Interviewer: The target is a Nudix hydrolase domain-containing protein from Actinomycetes.

Target sequence: MGEAARFICNAEVALRKGDRWLLIRRGAREAHAAGTLALVGGKVEVRDGDGGPVLESAVRREVAEEIGLHLTGPLHYVTSAHFALPDGGNVVNVVFCADFPGGEPVPQNPQEVAAVVWLSRRELEDSGAPKWTREYLALAEDVHDRLAH

Starting minibinder: MKLKAGSPEFEENRKEIVDFLDDLALLEKKYFLYPAFKPYKELFNKFFSADSLAAKVEFIEENKEEFLEFFRENKDNPEVKKVLDKFLKLFL

Structure prediction before any mutation:
């Protein structure tokens, strides 16, 4: 009998303002990839399903929890990816993009989010961001361009 | 010759540098819980914390001996050996 794989579900969002994307720098004490540039997001929780689309609810909650902003506009699907955790677990990561909601993004817990960084596509190439972050943003750019006609 | 941001050598090798850095990051992601990796956790944390492509390359140049020690200790892993080969070509 095969048993269905279990996945931690993660949801992230690329927020766009002008020609720049919002990234966060992970805190220095993270278990791995500390200090790397990433999208805002995190693990989907059971409570995210309480009143609407679960992935989008998780994204909106994480934006508030990580950078203190209230994201209410449309979320557009960009891609999904699988990665294995070193302990044998599996993650599905679902990536959205959206327009930046305005306001001032401020790390709400500096131990988890060290900084907010705004980068254009060009600046991203010199940023040292990991391959997966660069790939997510390339795809998000394609979605953004399609939406802008 | 050392790789420095803005040099002809850096720009000529940019694609290979980025490829190496991506492979190095993937090694950490896959193996950070392995006992052989544990002595190098601070090295990799500092590498990730370098806030640009140029700063990451400079960090490797400044810490070549410790990276080489990591690679030599773990070269029986084919994925580590592949990254070691790229390191030798680019930095030595």
């Amino acid at each position: 009998m095969g048993e269905a794989a279990r996945f931690i579900c993660n949801a992230e969002v690329a927020l766009r303002k002008g020609d720049r994307w919002l990234l966060i720098r992970r805190g220095a004490r993270e278990a791995h990839a500390a200090g790397t540039l990433a999208l805002v997001g995190g693990k989907v929780e059971v409570r995210d399903g309480d009143g609407g689309p679960v992935l989008e609810s998780a994204v909106r909650r994480e934006v508030a929890e990580e950078i203190g902003l209230h994201l209410t506009g449309p979320l557009h699907y960009v891609t999904s990816a699988h990665f294995a955790l070193p302990d044998g677990g599996n993650v599905v990561n679902v990536v959205f993009c959206a327009d930046f909601p305005g306001g001032e993004p401020v790390p709400q817990n500096p131990q988890e989010v060290a900084a907010v960084v705004w980068l254009s596509r060009r600046e991203l190439e010199d940023s040292g961001a990991p391959k997966w972050t660069r790939e997510y943003l390339a795809l998000a750019e394609d979605v953004h361009d399609r939406l802008a006609h | 010759m050392k790789l420095k941001a803005g040099s002809p050598e850096f720009e000529e090798n940019r694609k290979e540098i980025v490829d190496f850095l991506d492979d190095l990051a993937l090694l950490e992601k896959k193996y950070f819980l392995y006992p052989a990796f544990k002595p190098y956790k601070e090295l990799f944390n500092k590498f990730f914390s370098a806030d640009s492509l140029a700063a990451k390359v400079e960090f490797i140049e400044e810490n070549k001996e410790e990276f080489l020690e990591f690679f030599r200790e773990n070269k029986d892993n084919p994925e580590v050996k592949k990254v070691l080969d790229k390191f030798l070509k680019l930095f030595l």

Designer: Every structure here, and every gain, loss or tie, is computed rather than measured.

Interviewer: In the binder's first helix, Arg14 forms a salt bridge with target Asp126, and Val18 grazes target Arg134. Is swapping Arg14 to Glu and Val18 to Ala a gain, a loss or neutral?

Designer: A large predicted loss, with no reliable placement on the target. Glutamate probably repels the aspartate, though either swap could contribute. The starting design stays the reference.

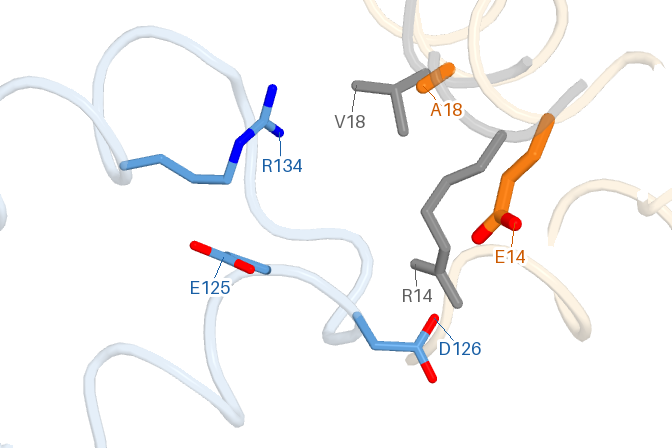
Arg14 to Glu and Val18 to Ala near target Glu125, Asp126 and Arg134, with old side chains gray, new ones orange and target residues blue. The close-ups each come from a single predicted structure, whose polar contacts are dashed; the discussion ignores those that don't recur across predictions.

Interviewer: Binder loop residue Phe32 lies against target Ala31, His32 and Pro86. Does Phe32 to Pro bind more tightly?

Designer: No, less tightly in the prediction. Proline keeps only target Pro86, while binder Glu28 and Phe48 lose packing too, suggesting a shifted fit.

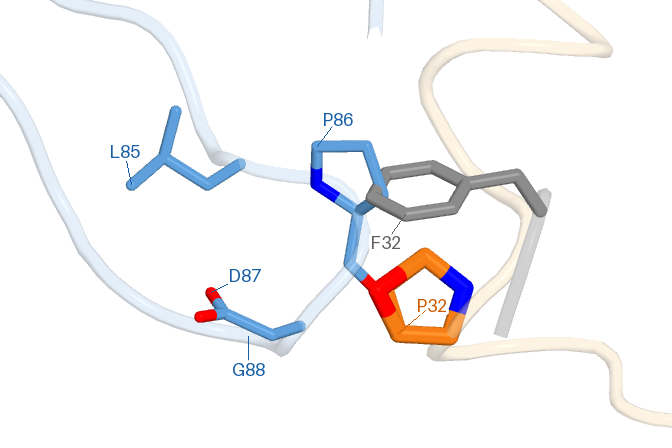
Phe32 to Pro by target Leu85, Pro86 and Asp87, with the old binder laid onto the new pose.

Interviewer: Is Phe32 to Gln, at that same spot, a downgrade?

Designer: Yes, a predicted downgrade. Glutamine hydrogen-bonds to the backbone of target Ala31 and His32 but leaves Pro86. Polar contacts apparently don't replace the ring's packing.

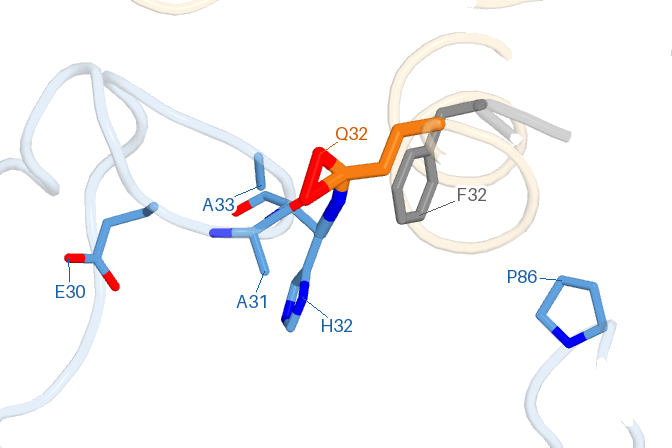
Phe32 to Gln beside target Ala31, His32 and Pro86.

Interviewer: In the binder's third helix, Leu53 rests on target Asp126, and their backbones share a hydrogen bond. Would Leu53 to Ile help or hurt?

Designer: Neither, really, as modelled, so leucine stays. Isoleucine, similarly sized and nonpolar, keeps both interactions, and binder Lys41 gains a bond to target Glu30's backbone.

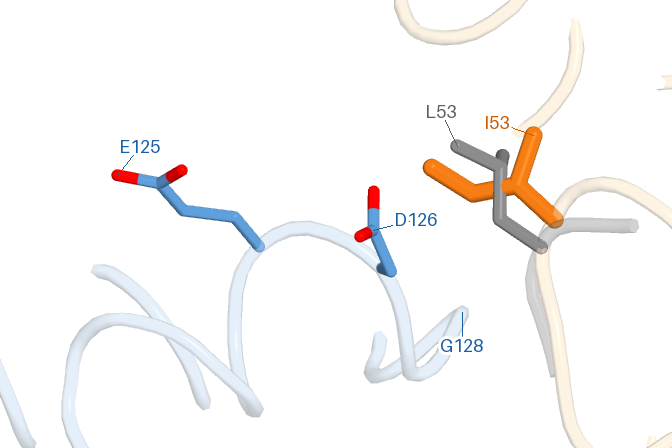
Leu53 to Ile near target Glu125, Asp126 and Gly128.

Interviewer: Binder loop residue Ser52 skims target Asp126, Ser127 and Gly128. Does Ser52 to Tyr gain or lose affinity?

Designer: It loses a great deal of predicted affinity, and no dependable pose emerges. There is probably too little room for a ring.

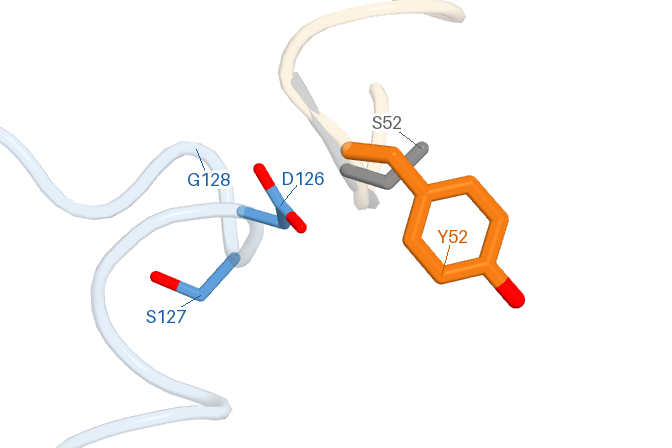
Ser52 to Tyr by target Asp126, Ser127 and Gly128.

Interviewer: Take Phe32 to Tyr, by target His32 and Pro86, with Lys64 to Arg, a third-helix position without steady target contact. Would that variant outcompete the reference?

Designer: No, it is expected to lose. Neither new residue holds the target, and binder Leu33 leaves target Pro86. Binder Tyr31 reaches that proline, and binder Ser49 and Asp51 engage target Arg25, apparently without compensating.

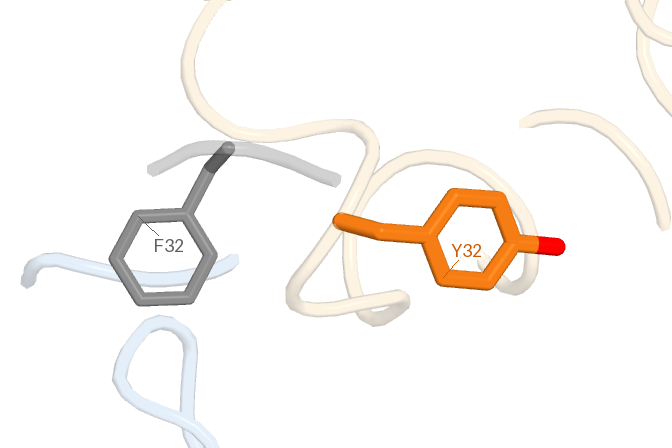
Phe32 to Tyr, with the old binder laid onto the new pose and no target residue close enough to draw.

Interviewer: First-helix Glu28 meets target His32 and hydrogen-bonds to target Ala33's backbone. How would you label Glu28 to Tyr?

Designer: Neutral in the prediction, so glutamate stays. Tyrosine only brushes the histidine, while binder Asp51 gains a backbone bond to target Arg25. The glutamate's contacts seem dispensable here.

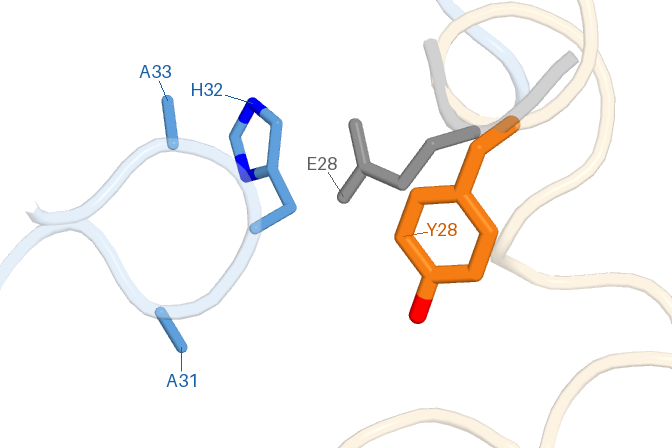
Glu28 to Tyr near target Ala31, His32 and Ala33.

Interviewer: Now Phe32 to Pro, again removing the ring from target His32 and Pro86, joins Asn45 to Phe. That second-helix asparagine just reaches target Ala28 and Ala34. Is binding tighter?

Designer: Yes, predicted tighter, and this becomes the reference. Phe45 covers target Ala28, Ala34 and Gly35, while binder Phe48 and Asp51 engage target Arg25. Pro32 has no lasting contact, and binder Leu33 and Phe48 release target Pro86 and Ala33, respectively. Since proline alone hurt, Phe45 likely drives the gain: small target residues leave a surface a flat ring can cover.

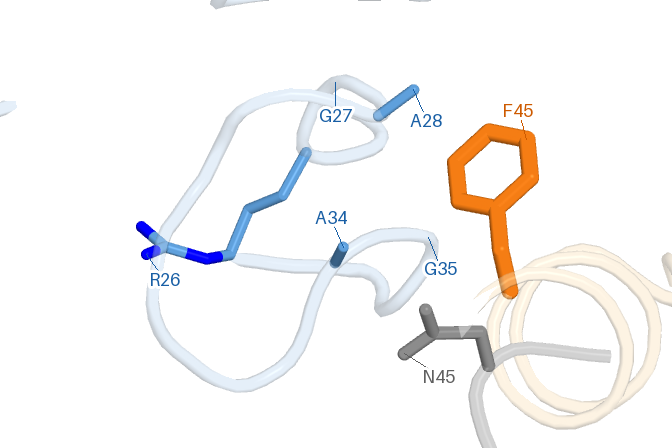
Asn45 to Phe beside target Ala28, Ala34 and Gly35.

Interviewer: Should Ser52 to Gln, at the light contact with target Asp126 through Gly128, count as a downgrade?

Designer: Yes, as computed. Glutamine skims the same residues, so contacts don't explain it, but together with tyrosine it suggests a preference for something small.

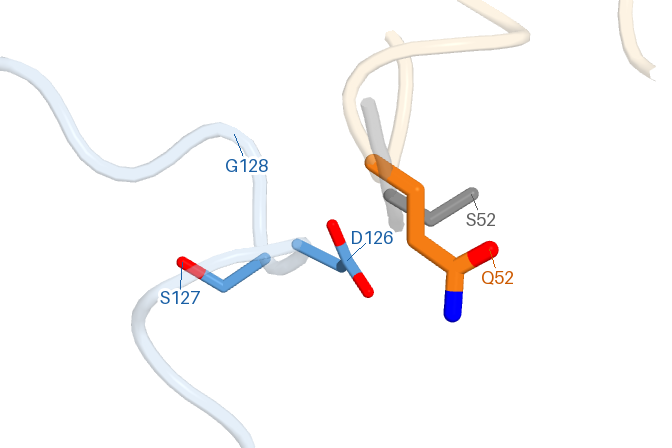
Ser52 to Gln by target Asp126, Ser127 and Gly128.

Interviewer: Second-helix Ser49 makes a backbone hydrogen bond to target Arg25. Does Ser49 to Gln help or hurt?

Designer: It is predicted to hurt. Glutamine merely grazes target Arg25 and Gly35, and binder Asp51 loses its salt bridge, although binder Phe48 regains target Ala33. The longer side chain may displace the arginine.

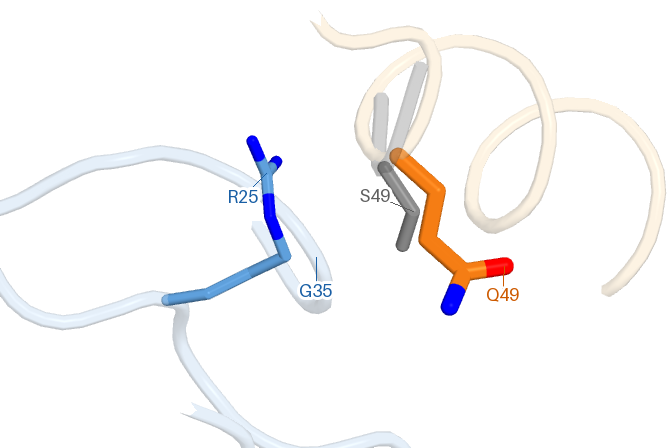
Ser49 to Gln near target Arg25 and Gly35.

Interviewer: What happens to affinity with Phe45 to His and Ser49 to Tyr, changing both the ring over target Ala28, Ala34 and Gly35 and the link to target Arg25?

Designer: Predicted affinity falls sharply. Histidine retains only Ala28, tyrosine lacks the Arg25 bond, and binder Glu28 loses its bond to target Ala33. Reduced coverage and crowding could both contribute.

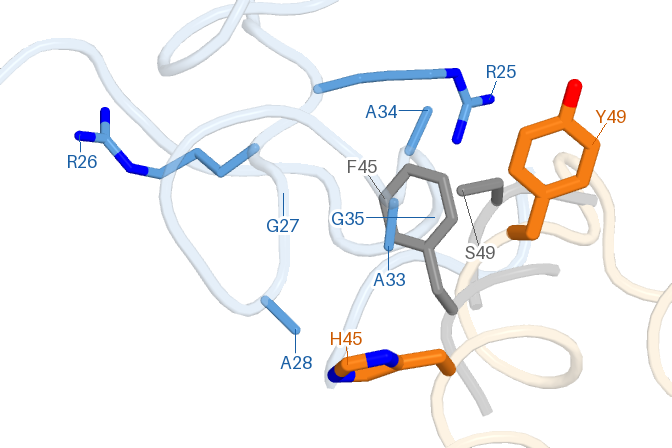
Phe45 to His and Ser49 to Tyr near target Arg25, Ala28, Ala34 and Gly35.

Interviewer: First-helix Ala25 lightly meets target Pro130. Would Ala25 to Arg outcompete the reference?

Designer: No, it would plausibly lose, by the prediction. Arginine reaches target Ala33 and Trp132 and hydrogen-bonds to target Thr36, but binder Asp22 and Phe48 lose packing against target Lys131 and Thr36, respectively. Its bulk seems to cost its neighbors their fit.

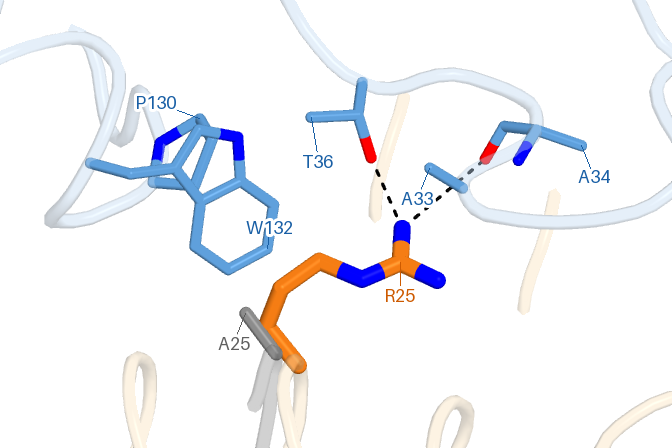
Ala25 to Arg among target Ala33, Thr36, Pro130 and Trp132.

Interviewer: Binder loop residue Tyr31 grazes target Pro86, and Phe45 covers the target's alanine and glycine patch. Gain, loss or neutral for Tyr31 to Phe with Phe45 to Ile?

Designer: A large computed loss. Phe31 makes no steady contact, and Ile45 holds only target Ala28. A branched side chain may not span the patch, though the swaps aren't separated.

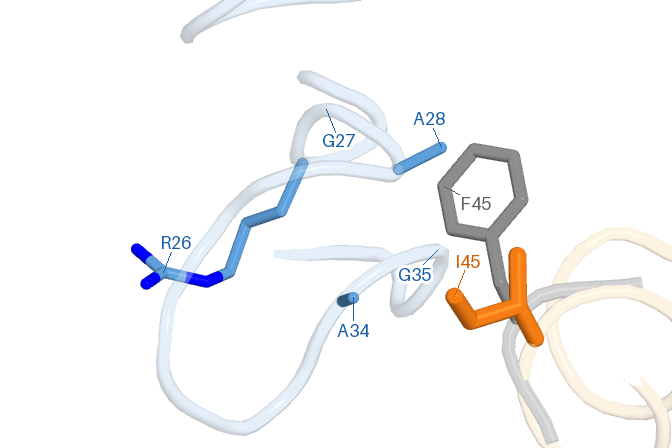
Phe45 to Ile near target Ala28, Ala34 and Gly35.

Interviewer: Does Phe45 to Glu alone, on that patch, bind more tightly?

Designer: No, far less tightly as modelled. Glutamate keeps only target Ala34, though binder Phe48 picks up target Ala33. A charge probably suits this nonpolar surface poorly, and every replacement tried covers less than phenylalanine.

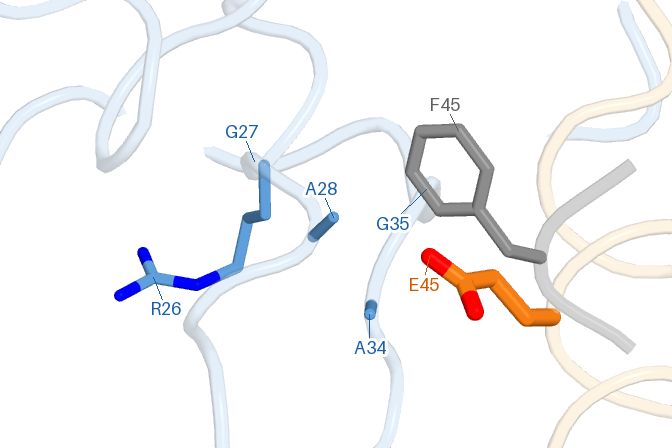
Phe45 to Glu near target Ala28, Ala34 and Gly35.

Interviewer: Second-helix Phe48 sits against target Gly35 and Thr36, with a backbone bond to target Arg25, while Leu53 holds target Asp126. Is Phe48 to Tyr with Leu53 to Gln a downgrade?

Designer: Yes, a large predicted one. Tyr48 adds target Ala33 but loses the Arg25 bond. Gln53 keeps leucine's contacts, and binder Tyr31 and Tyr34 reach target Gly88 and Pro86. Added polarity at either swapped position might be responsible.

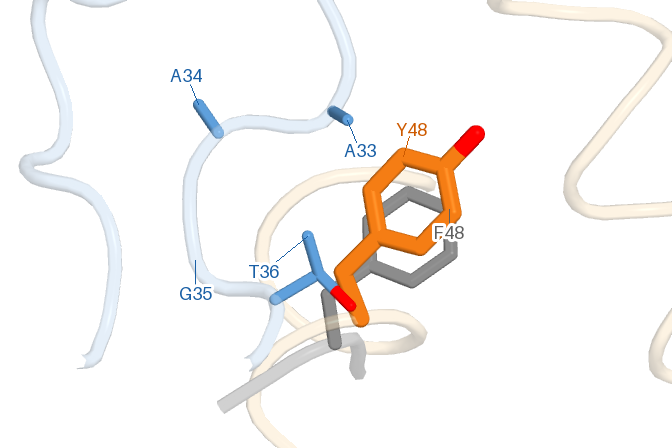
Phe48 to Tyr beside target Ala33, Gly35 and Thr36.

Interviewer: In the first helix, Val18 brushes target Arg134 and Lys30 brushes target Ala84. Would Val18 to Asp with Lys30 to Ile help or hurt?

Designer: Hurt badly, the prediction says. Asp18 forms no steady contact despite the nearby arginine, Ile30 skims target Ala84 through Pro86, and binder Arg14 gains a bond to target Glu125's backbone. These contacts don't explain the drop.

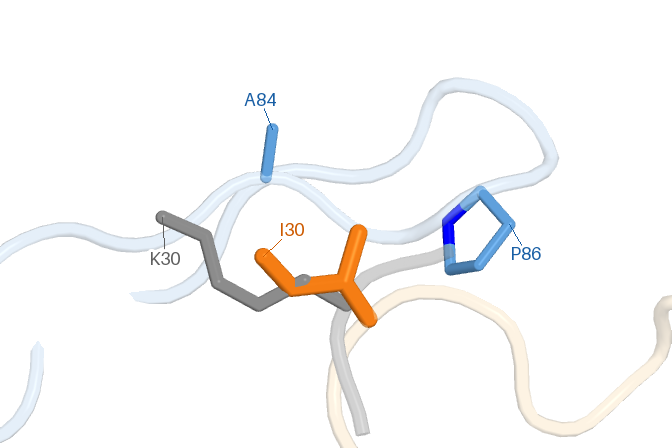
Lys30 to Ile near target Ala84 and Pro86.

Interviewer: With Tyr31 to Lys, at the edge of target Pro86, and Phe48 to Tyr, over target Gly35 and Thr36, is affinity gained or lost?

Designer: Predicted affinity is lost. Lysine only grazes target Pro86 through Gly88, and Tyr48 preserves phenylalanine's contacts. Both Tyr48 variants fare worse, but neither isolates the hydroxyl.

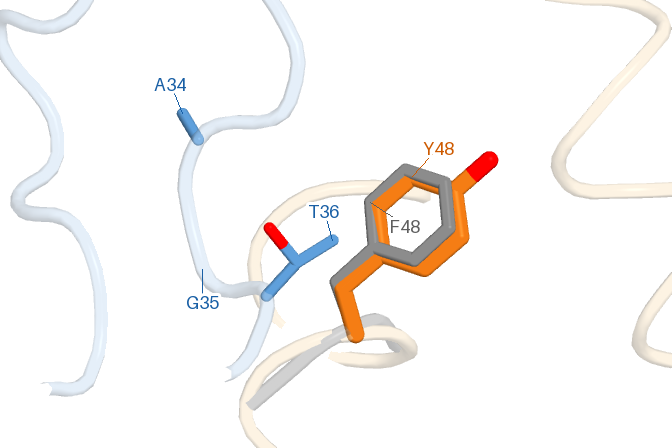
Phe48 to Tyr beside target Ala34, Gly35 and Thr36.

Interviewer: Would Leu53 to Ile, against target Asp126, outcompete the present reference?

Designer: Yes, it is expected to, and it becomes the reference. The backbone bond and packing are unchanged, so contacts offer no explanation. The same swap was neutral earlier, suggesting its value depends on the surrounding design.

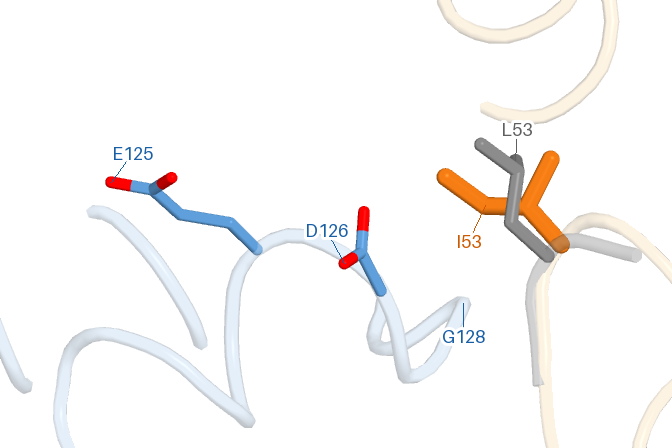
Leu53 to Ile near target Glu125, Asp126 and Gly128.

Interviewer: Which design is best overall?

Designer: That one, carrying Phe32 to Pro, Asn45 to Phe and Leu53 to Ile. It is predicted to bind far better than the start, with a confidently modelled interface.

Final sequence: MKLKAGSPEFEENRKEIVDFLDDLALLEKKYPLYPAFKPYKELFFKFFSADSIAAKVEFIEENKEEFLEFFRENKDNPEVKKVLDKFLKLFL

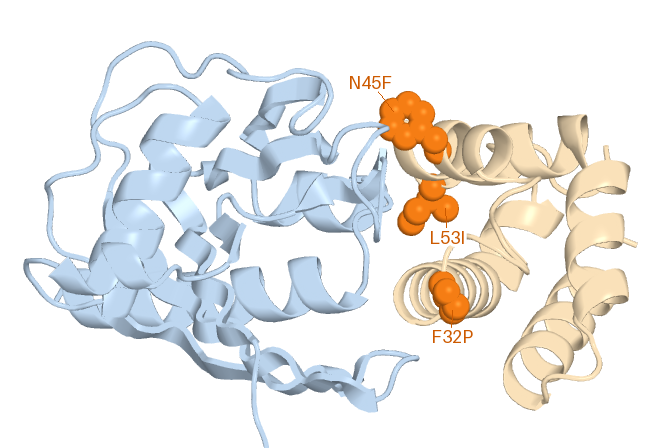
The final complex, with the target pale blue, the binder pale orange and side chains that differ from the start as orange spheres.

Interviewer: What does this target want from a binder?

Designer: The predictions favor a flat, nonpolar ring at binder position 45, over target Gly27, Ala28, Ala34 and Gly35, with binder Phe48 alongside on target Gly35 and Thr36. They favor isoleucine at binder position 53, against target Asp126.

Around these, the model pairs opposite charges: binder Arg14 with target Asp126, binder Asp22 with target Arg134, and binder Asp51 with target Arg25. Binder Lys29 lies against target Phe83 and Trp132, and binder Lys56 against target Gly128.

The predictions favor keeping binder positions 25, 49 and 52 small, and avoiding an acid at 45 or, less certainly, at 14. Extra contacts are a poor bargain when neighboring residues lose theirs.